The nanobody in this run covered a modelled surface made of a polar, glutamate-rich helix, neighbouring strands bearing aromatic side chains, and a few loops. That surface belonged to a pyridoxamine 5'-phosphate oxidase family protein from Nocardiaceae. Nothing was measured: all structures were computed, and each substitution's effect was inferred from how a structure prediction rated the interface.

Target: MKSLEEKQQFLSELHVGVLAVGRGDRAPFATPIWYDYTPAGTLRIWTARNSAKAKLIAAAGTFSFVVQDEQPPYKFVRAEGSVVGTTDATNAVTREIARRYVSEEEVPQYVEINEQDDYIIIEMLPERFIGIEG

Starting nanobody: QVQLQESGGGLVQAGGSLRLSCAASRSSISDYNMNWYRQPPGMQRELVATITKYGRTNYADSVKGRFTISRDRARNTVYLQMNSLKPEDTGVYYCNALRIPDDSAPPYNYWGQGTQVTVSS

The predicted pose of the binder on its target:
């Protein structure tokens, strides 16, 4: 996967990505995380407004995001860029992200969380893509 | 890491009642949204009832007015009271606990082993 389009396509496929953000003199915060991504668009992260991860992402303002295959040839893509903002999470976007990771019968429980708790969508813009084709 | 164990299933005549229990261990259920699912014979699991950590309840249309989900925080247990049972309520009933952690990662989503409910006509 060498072209920009190929790297963007790989990122759009189903993965649990690893998000990394810096935090001053401490080790970077790194976590597996659910996301979605449309080529040439933004990464979208669904989380509670008051979560530790939402606060750390906002404070950092930049991100590194890695997705990979778990089987040979172990292709990966790293996206690096800027945190561009947050919006209130709609039920529609909550469904879009959840259905990537859970069955349709499980999606309603995420919509219920979105309705009961103060959830946001964090948008992050990839500005640079690195990847290794296998 | 909550662990869930269902009980209270069995064979019941149509029109009868059962109460299912979901006992939780290793964590308090207070921070979880608790769900009951069922899997009818030869079909996919379907959501039956939800009680959120704040106490709000929701039900599938097929069970509204007949089933009631409730929670006993002191016993760390969730219940499903099933009244006016019909043969189509037959299936394996699963308890499910869902929480999204503040400082990590994908949601914590835990399932029990299931308990069989059989409603005869």
């Amino acid at each position: 996967m060498k072209s920009l389009e190929e790297k963007q396509q790989f990122l759009s496929e189903l993965h649990v990505g690893v998000l990394a953000v810096g935090r001053g003199d401490r080790a970077p915060f790194a976590t597996p995380i659910w996301y979605d991504y449309t080529p040439a668009g933004t990464l979208r992260i669904w989380t509670a407004r008051n979560s530790a991860k939402a606060k750390l992402i906002a404070a950092a303002g930049t991100f590194s995001f890695v997705v990979q295959d778990e089987q040979p040839p172990y292709k990966f893509v790293r996206a690096e860029g800027s945190v561009v903002g947050t919006t209130d999470a709609t039920n529609a976007v909550t469904r879009e992200i959840a259905r990537r990771y859970v069955s349709e019968e499980e999606v309603p429980q995420y919509v219920e969380i979105n309705e009961q708790d103060d959830y946001i969508i964090i948008e992050m813009l990839p500005e640079r893509f690195i990847g290794i084709e296998g | 890491q909550v662990q869930l164990q269902e009980s209270g299933g069995g064979l019941v005549q149509a029109g009868g009642s059962l109460r299912l229990s979901c006992a939780a261990s290793r964590s308090s259920i207070s921070d979880y949204n608790m769900n009951w699912y069922r899997q009818p014979p030869g079909m996919q699991r379907e959501l039956v009832a939800t009680i959120t950590k704040y106490g709000r309840t929701n039900y599938a249309d097929s069970v509204k007015g007949r089933f009631t989900i409730s929670r006993d925080r002191a016993r760390n247990t969730v219940y499903l009271q099933m009244n006016s049972l019909k043969p189509e309520d037959t299936g394996v009933y699963y308890c499910n606990a869902l929480r999204i952690p503040d400082d990590s990662a994908p949601p914590y989503n835990y399932w029990g082993q299931g308990t069989q409910v059989t409603v005869s006509s």

Numbering runs sequentially along each chain rather than by an antibody scheme. Substitutions were always in the binder, and each round was compared with the baseline, the best design up to that point.

Round 1 combined N33P in CDR1 with N96D and P107V in CDR3. N33 had grazed target E112 and I113, N96 had grazed target Q109, and P107 had packed on target W34 and Y110. Predicted binding was reduced. The variant had no reliable pose, so contacts could not explain why.

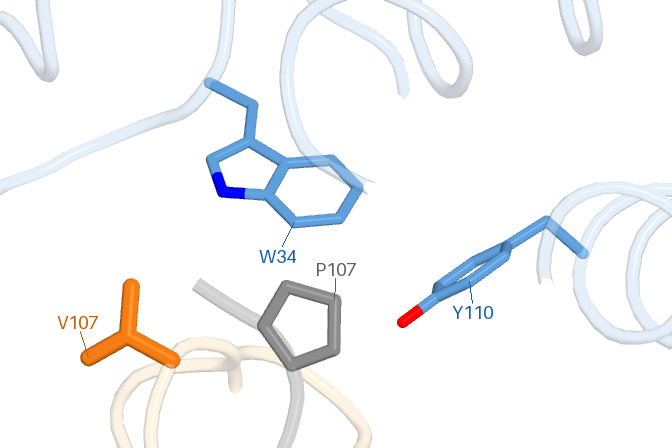
P107V overlaid on the earlier pose near target W34 and Y110, with the old side chain gray, the new one orange and target residues blue. The close-ups each come from a single predicted structure, whose polar contacts are dashed; the text follows the consensus of the predictions, so the two can differ.

Round 2 made N96L, D102Q and S104I in CDR3. N96 had brushed target Q109, and S104 target T31 and K53, while D102 had rested on target S51 and formed backbone hydrogen bonds with A52 and K53. The set was expected to hurt. Its placement was uncertain, and no single substitution could be blamed.

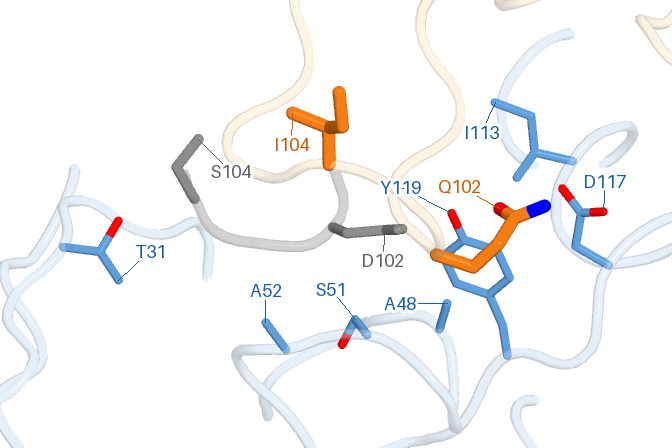
D102Q and S104I overlaid on the earlier pose near target T31, S51 and A52.

Round 3 tested P107V alone, replacing the proline against target W34 and Y110. Predicted binding improved greatly, and this became the baseline. Valine kept both aromatic partners, while binder D102 gained contacts with target A52 and binder D103 reached target F29. Removing proline's constraint may have let the loop settle while preserving hydrophobic contact. Round 1's loss therefore pointed to N33P, N96D or the combination.

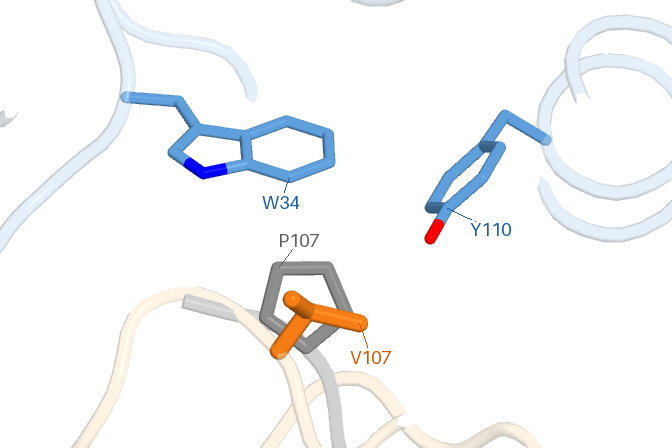
P107V beside target W34 and Y110.

In round 4, N35Y replaced a CDR1 asparagine lying against target Q109. The tyrosine was expected to help and was carried forward. It also lay against Q109, while binder Y37 gained a hydrogen bond to the target E105 backbone and binder T50 one to target E112. Binder K53 lost its salt bridge to target D117. The larger side chain probably seated the nanobody better along the helix.

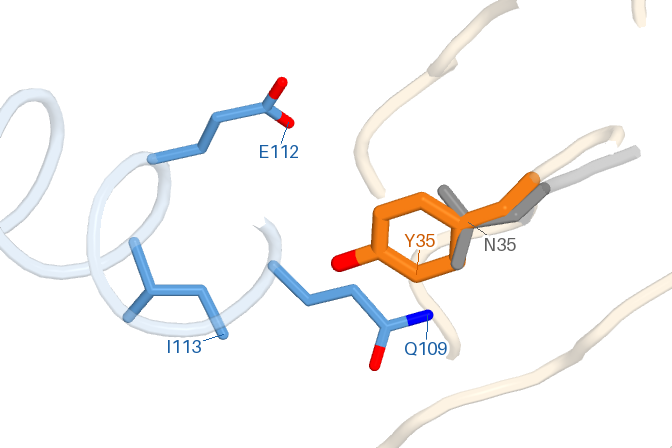
N35Y beside target Q109, E112 and I113.

Round 5 tried D102V, where the aspartate had contacted target S51 and hydrogen-bonded to the backbone of A52 and K53. Predicted binding fell sharply. Valine retained only a backbone bond to K53. Lacking a carboxylate, it could not accept a side-chain hydrogen bond from A52, a likely cause of the loss.

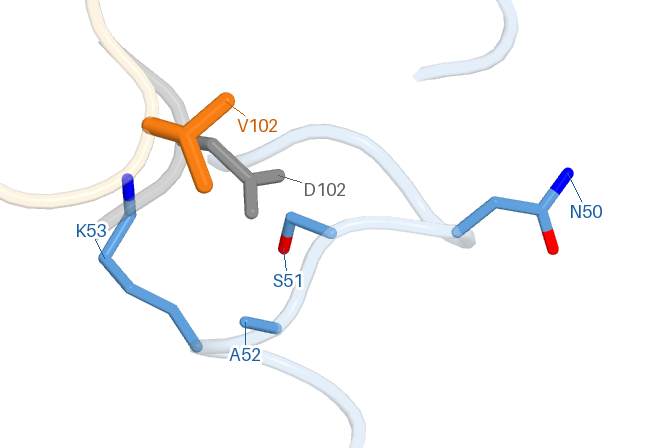
D102V beside target S51, A52 and K53.

Round 6 introduced L98S at a CDR3 leucine nestled against target Q109 and Y110. This was expected to hurt. Serine hydrogen-bonded to Q109 but left Y110, and binder I100 lost target W46. The new polar bond apparently did not repay the lost hydrophobic packing.

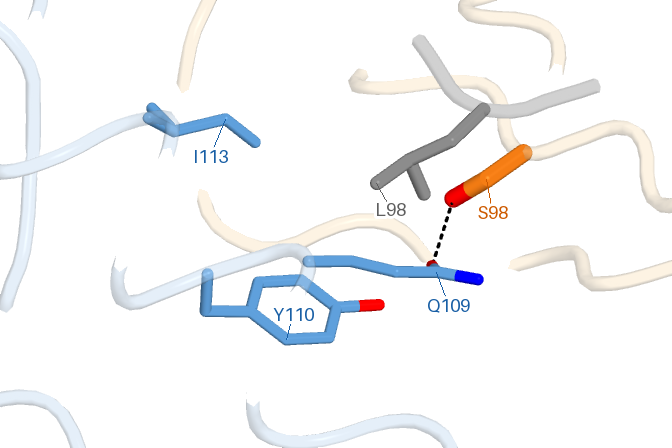
L98S beside target Q109, Y110 and I113.

Round 7, Y35G, removed the ring resting on target Q109. Predicted binding was much reduced. Glycine made no lasting contact, and binder Y37 lost its bond to the target E105 backbone, suggesting that bulk at position 35 supported the neighbouring contacts.

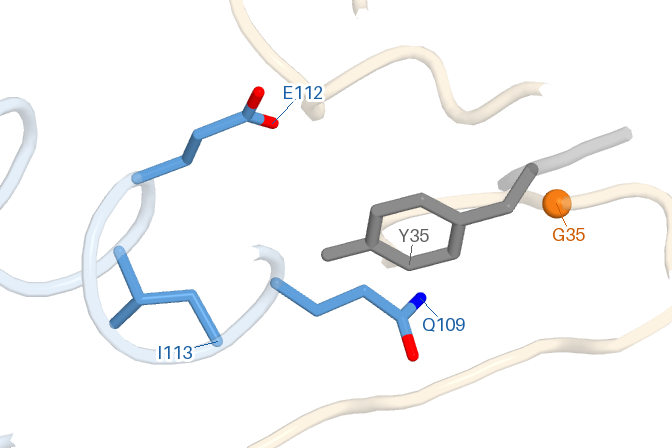
Y35G beside target Q109, E112 and I113.

Round 8 paired Y35N with Y54R and N58Y in CDR2. Y35 had lain on target Q109, Y54 had skimmed target D117, and N58 had hydrogen-bonded to target E112. Together they were expected to hurt badly. N35 bonded to Q109, R54 formed a salt bridge with D117, and Y58 leaned on E112. However, both N58's and binder T50's hydrogen bonds to E112 disappeared, as did binder R45's salt bridge to target E105, possibly outweighing the gains.

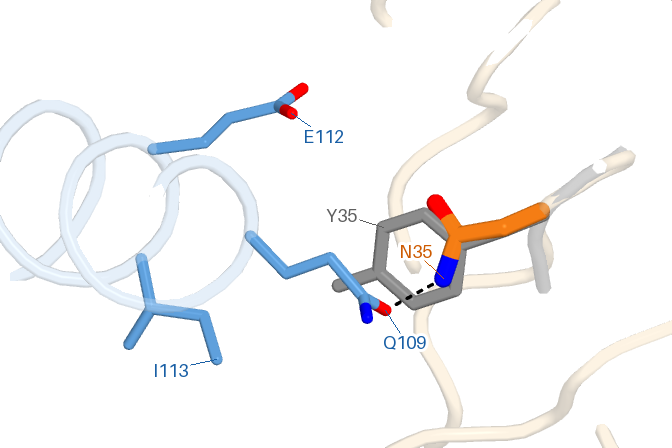
Y35N beside target Q109, E112 and I113.

Round 9 brought T50N and N58R in CDR2 and P101Q in CDR3. T50 and N58 had both hydrogen-bonded to target E112, and P101's backbone to target K53. Predicted binding dropped steeply. R58 formed a salt bridge with target E115, but N50 only grazed E112 and Q116, and Q101 had no stable partner. Losing the E112 bonds may have mattered, though no substitution was isolated.

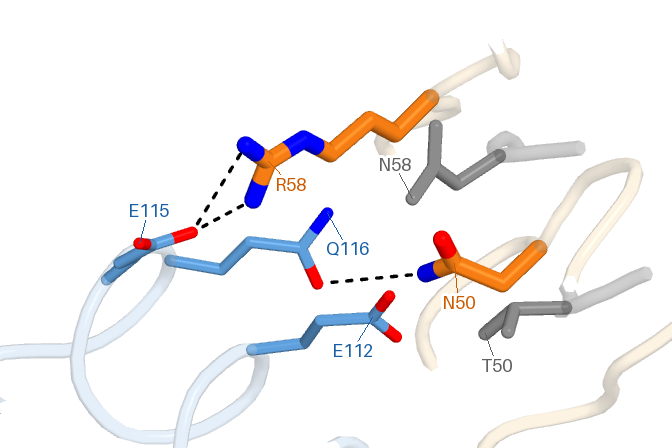
N58R and T50N beside target E112, E115 and Q116.

In round 10, P106S replaced a CDR3 proline packed against target P32, I33 and W34. Predicted binding was reduced. Serine scarcely reached P32, and binder I100 lost target I113 and Y119. Despite new backbone bonds nearby, the loop seemed to need proline's nonpolar ring here.

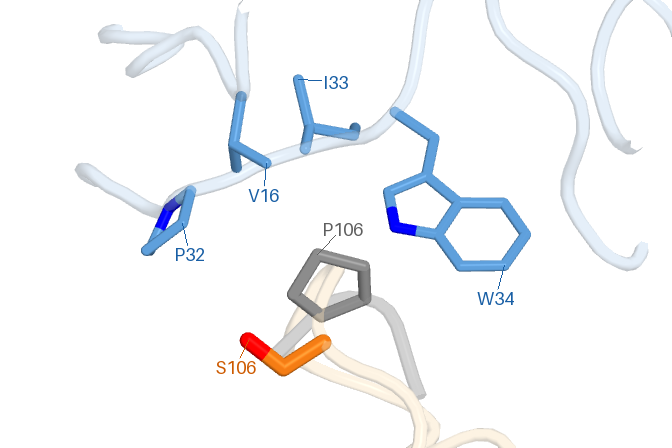
P106S beside target V16, P32, I33 and W34.

Round 11 made L98I, D103E and S104I in CDR3. L98 had contacted target Q109 and Y110, D103 had rested on target F29, and S104's backbone had bonded to target T31. The combination was expected to hurt considerably. No dependable pose emerged, leaving the cause unresolved.

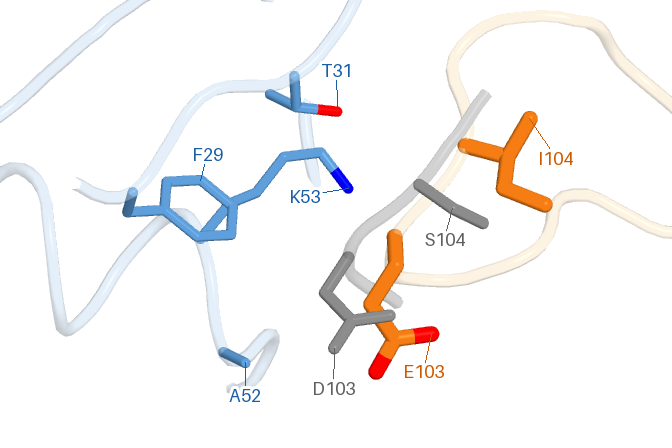
D103E and S104I beside target F29, T31, A52 and K53.

Round 12 combined Y35F, N96L and N109Y. Y35 had packed against target Q109, N96 had hydrogen-bonded to it, and CDR3's N109 had hydrogen-bonded to target E106. A large reduction in predicted binding followed. All three removed or displaced polar groups facing the helix, but without a trustworthy pose that explanation stayed tentative.

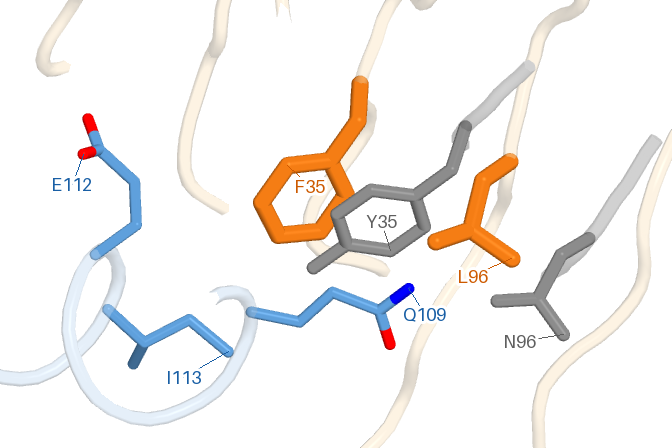
Y35F and N96L beside target Q109, E112 and I113.

Round 13 changed CDR3 with I100L, P101M and A105G. I100 had packed on target W46, Y110, I113 and Y119, P101's backbone had bonded to target K53, and A105 had brushed target T31 and P32. Predicted binding improved, and all three entered the baseline. L100 kept every partner but Y110, M101 only grazed K53, and G105 formed a backbone-to-backbone bond with target W34. Binder D103 gained target T47 and A48, while binder D102 gave up S51 and A52. A more flexible loop may have found a better fit.

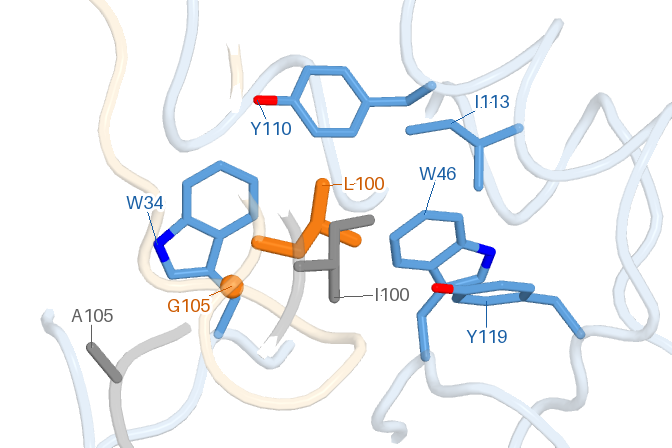
I100L and A105G beside target W34, W46, Y110, I113 and Y119.

Round 14 tried D102W, D103S and G105N. The old residues had made backbone bonds to target K53, to T47 and Y119, and to W34, respectively, and D103 had also touched A48 and S51. The trio was expected to hurt severely. W102 kept its bond, S103 lost T47 and S51, and N105 bonded to the target P32 backbone instead of W34. Together they probably disturbed the loop's fit.

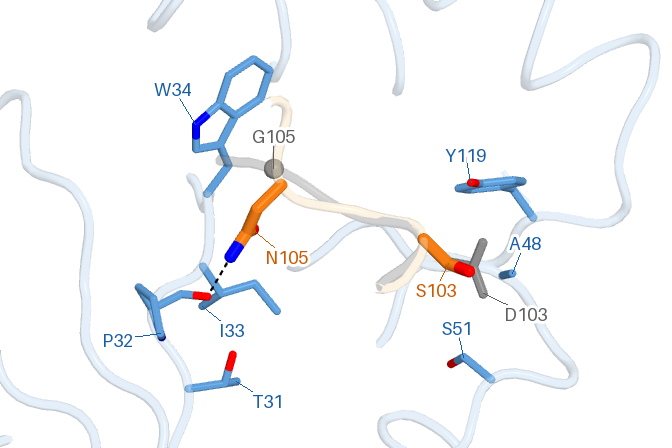
D103S and G105N beside target P32, W34, A48, S51 and Y119.

Round 15, M101P, restored proline where methionine had hardly touched target K53. Predicted binding was reduced. Proline regained its backbone bond to K53, but binder D102 lost its own, and binder D103 lost target T47 and A48. Methionine's contribution thus appeared to lie in the loop shape it allowed.

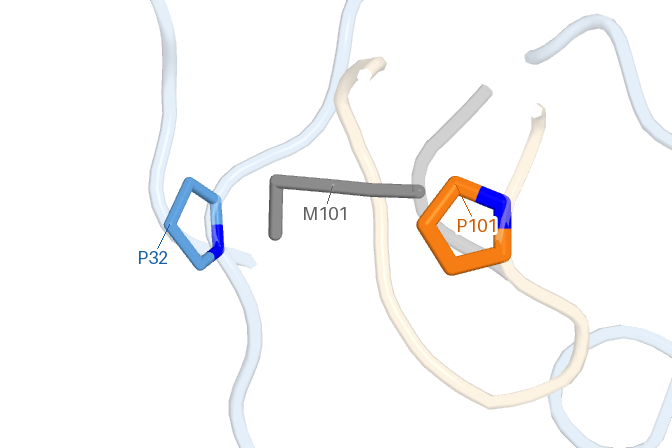
M101P with target P32.

Round 16 tested Y35N alone, removing the ring against target Q109. The reversion was expected to hurt. Asparagine hydrogen-bonded to Q109, but binder Y37 lost target E105 and binder T50 its bond to target E112. These bonds had appeared with tyrosine in round 4, supporting an indirect role for the ring.

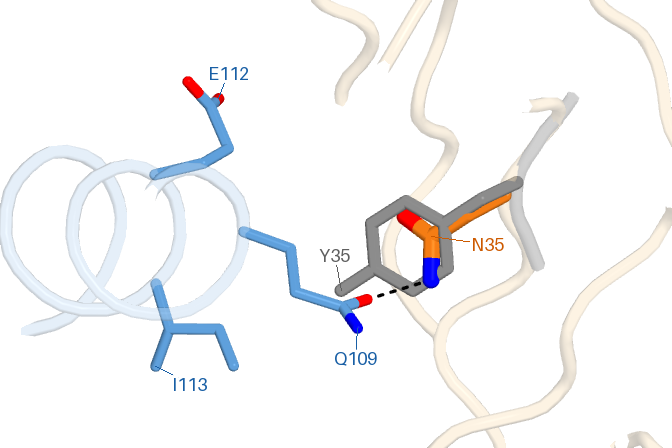
Y35N beside target Q109, E112 and I113.

The best design overall came from round 13 and carried N35Y, I100L, P101M, A105G and P107V. Its interface was confidently modelled, and its predicted binding was far better than that of the starting nanobody.

Final nanobody: QVQLQESGGGLVQAGGSLRLSCAASRSSISDYNMYWYRQPPGMQRELVATITKYGRTNYADSVKGRFTISRDRARNTVYLQMNSLKPEDTGVYYCNALRLMDDSGPVYNYWGQGTQVTVSS

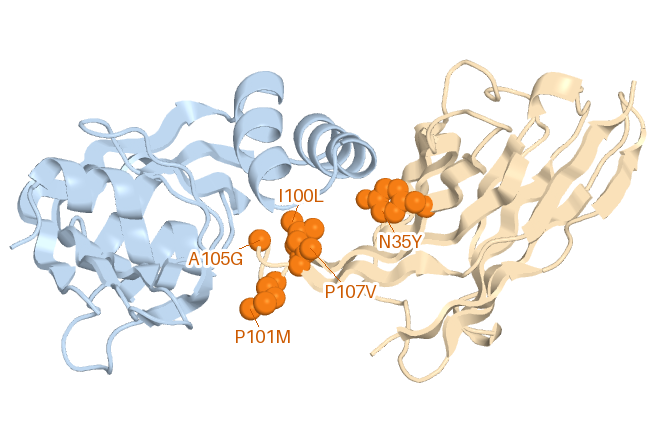
The final complex, target pale blue and binder pale orange, with side chains that differ from the start as orange spheres.

Along the target helix, the predictions favored tyrosine at binder position 35 against Q109, surrounded by polar partners: binder Y37 and R45 for target E105, T50 and N58 for E112, N96 for Q109, and N109 and W111 for E106. These partners were retained but never tested singly. Toward the aromatic patch, they favored nonpolar CDR3 side chains: L98 on target Y110, L100 on W46, I113 and Y119, and P106 and V107 on W34. Between these, the preferred loop had methionine at 101, aspartates at 102 and 103, and glycine at 105, with much of its contact made through the backbone.

The predictions argued against glycine or asparagine at binder position 35, serine at 98 or 106, valine at 102, and proline at 101 or 107. Variants that gained a hydrogen bond or salt bridge while giving up packing or established bonds to the helix generally fared worse.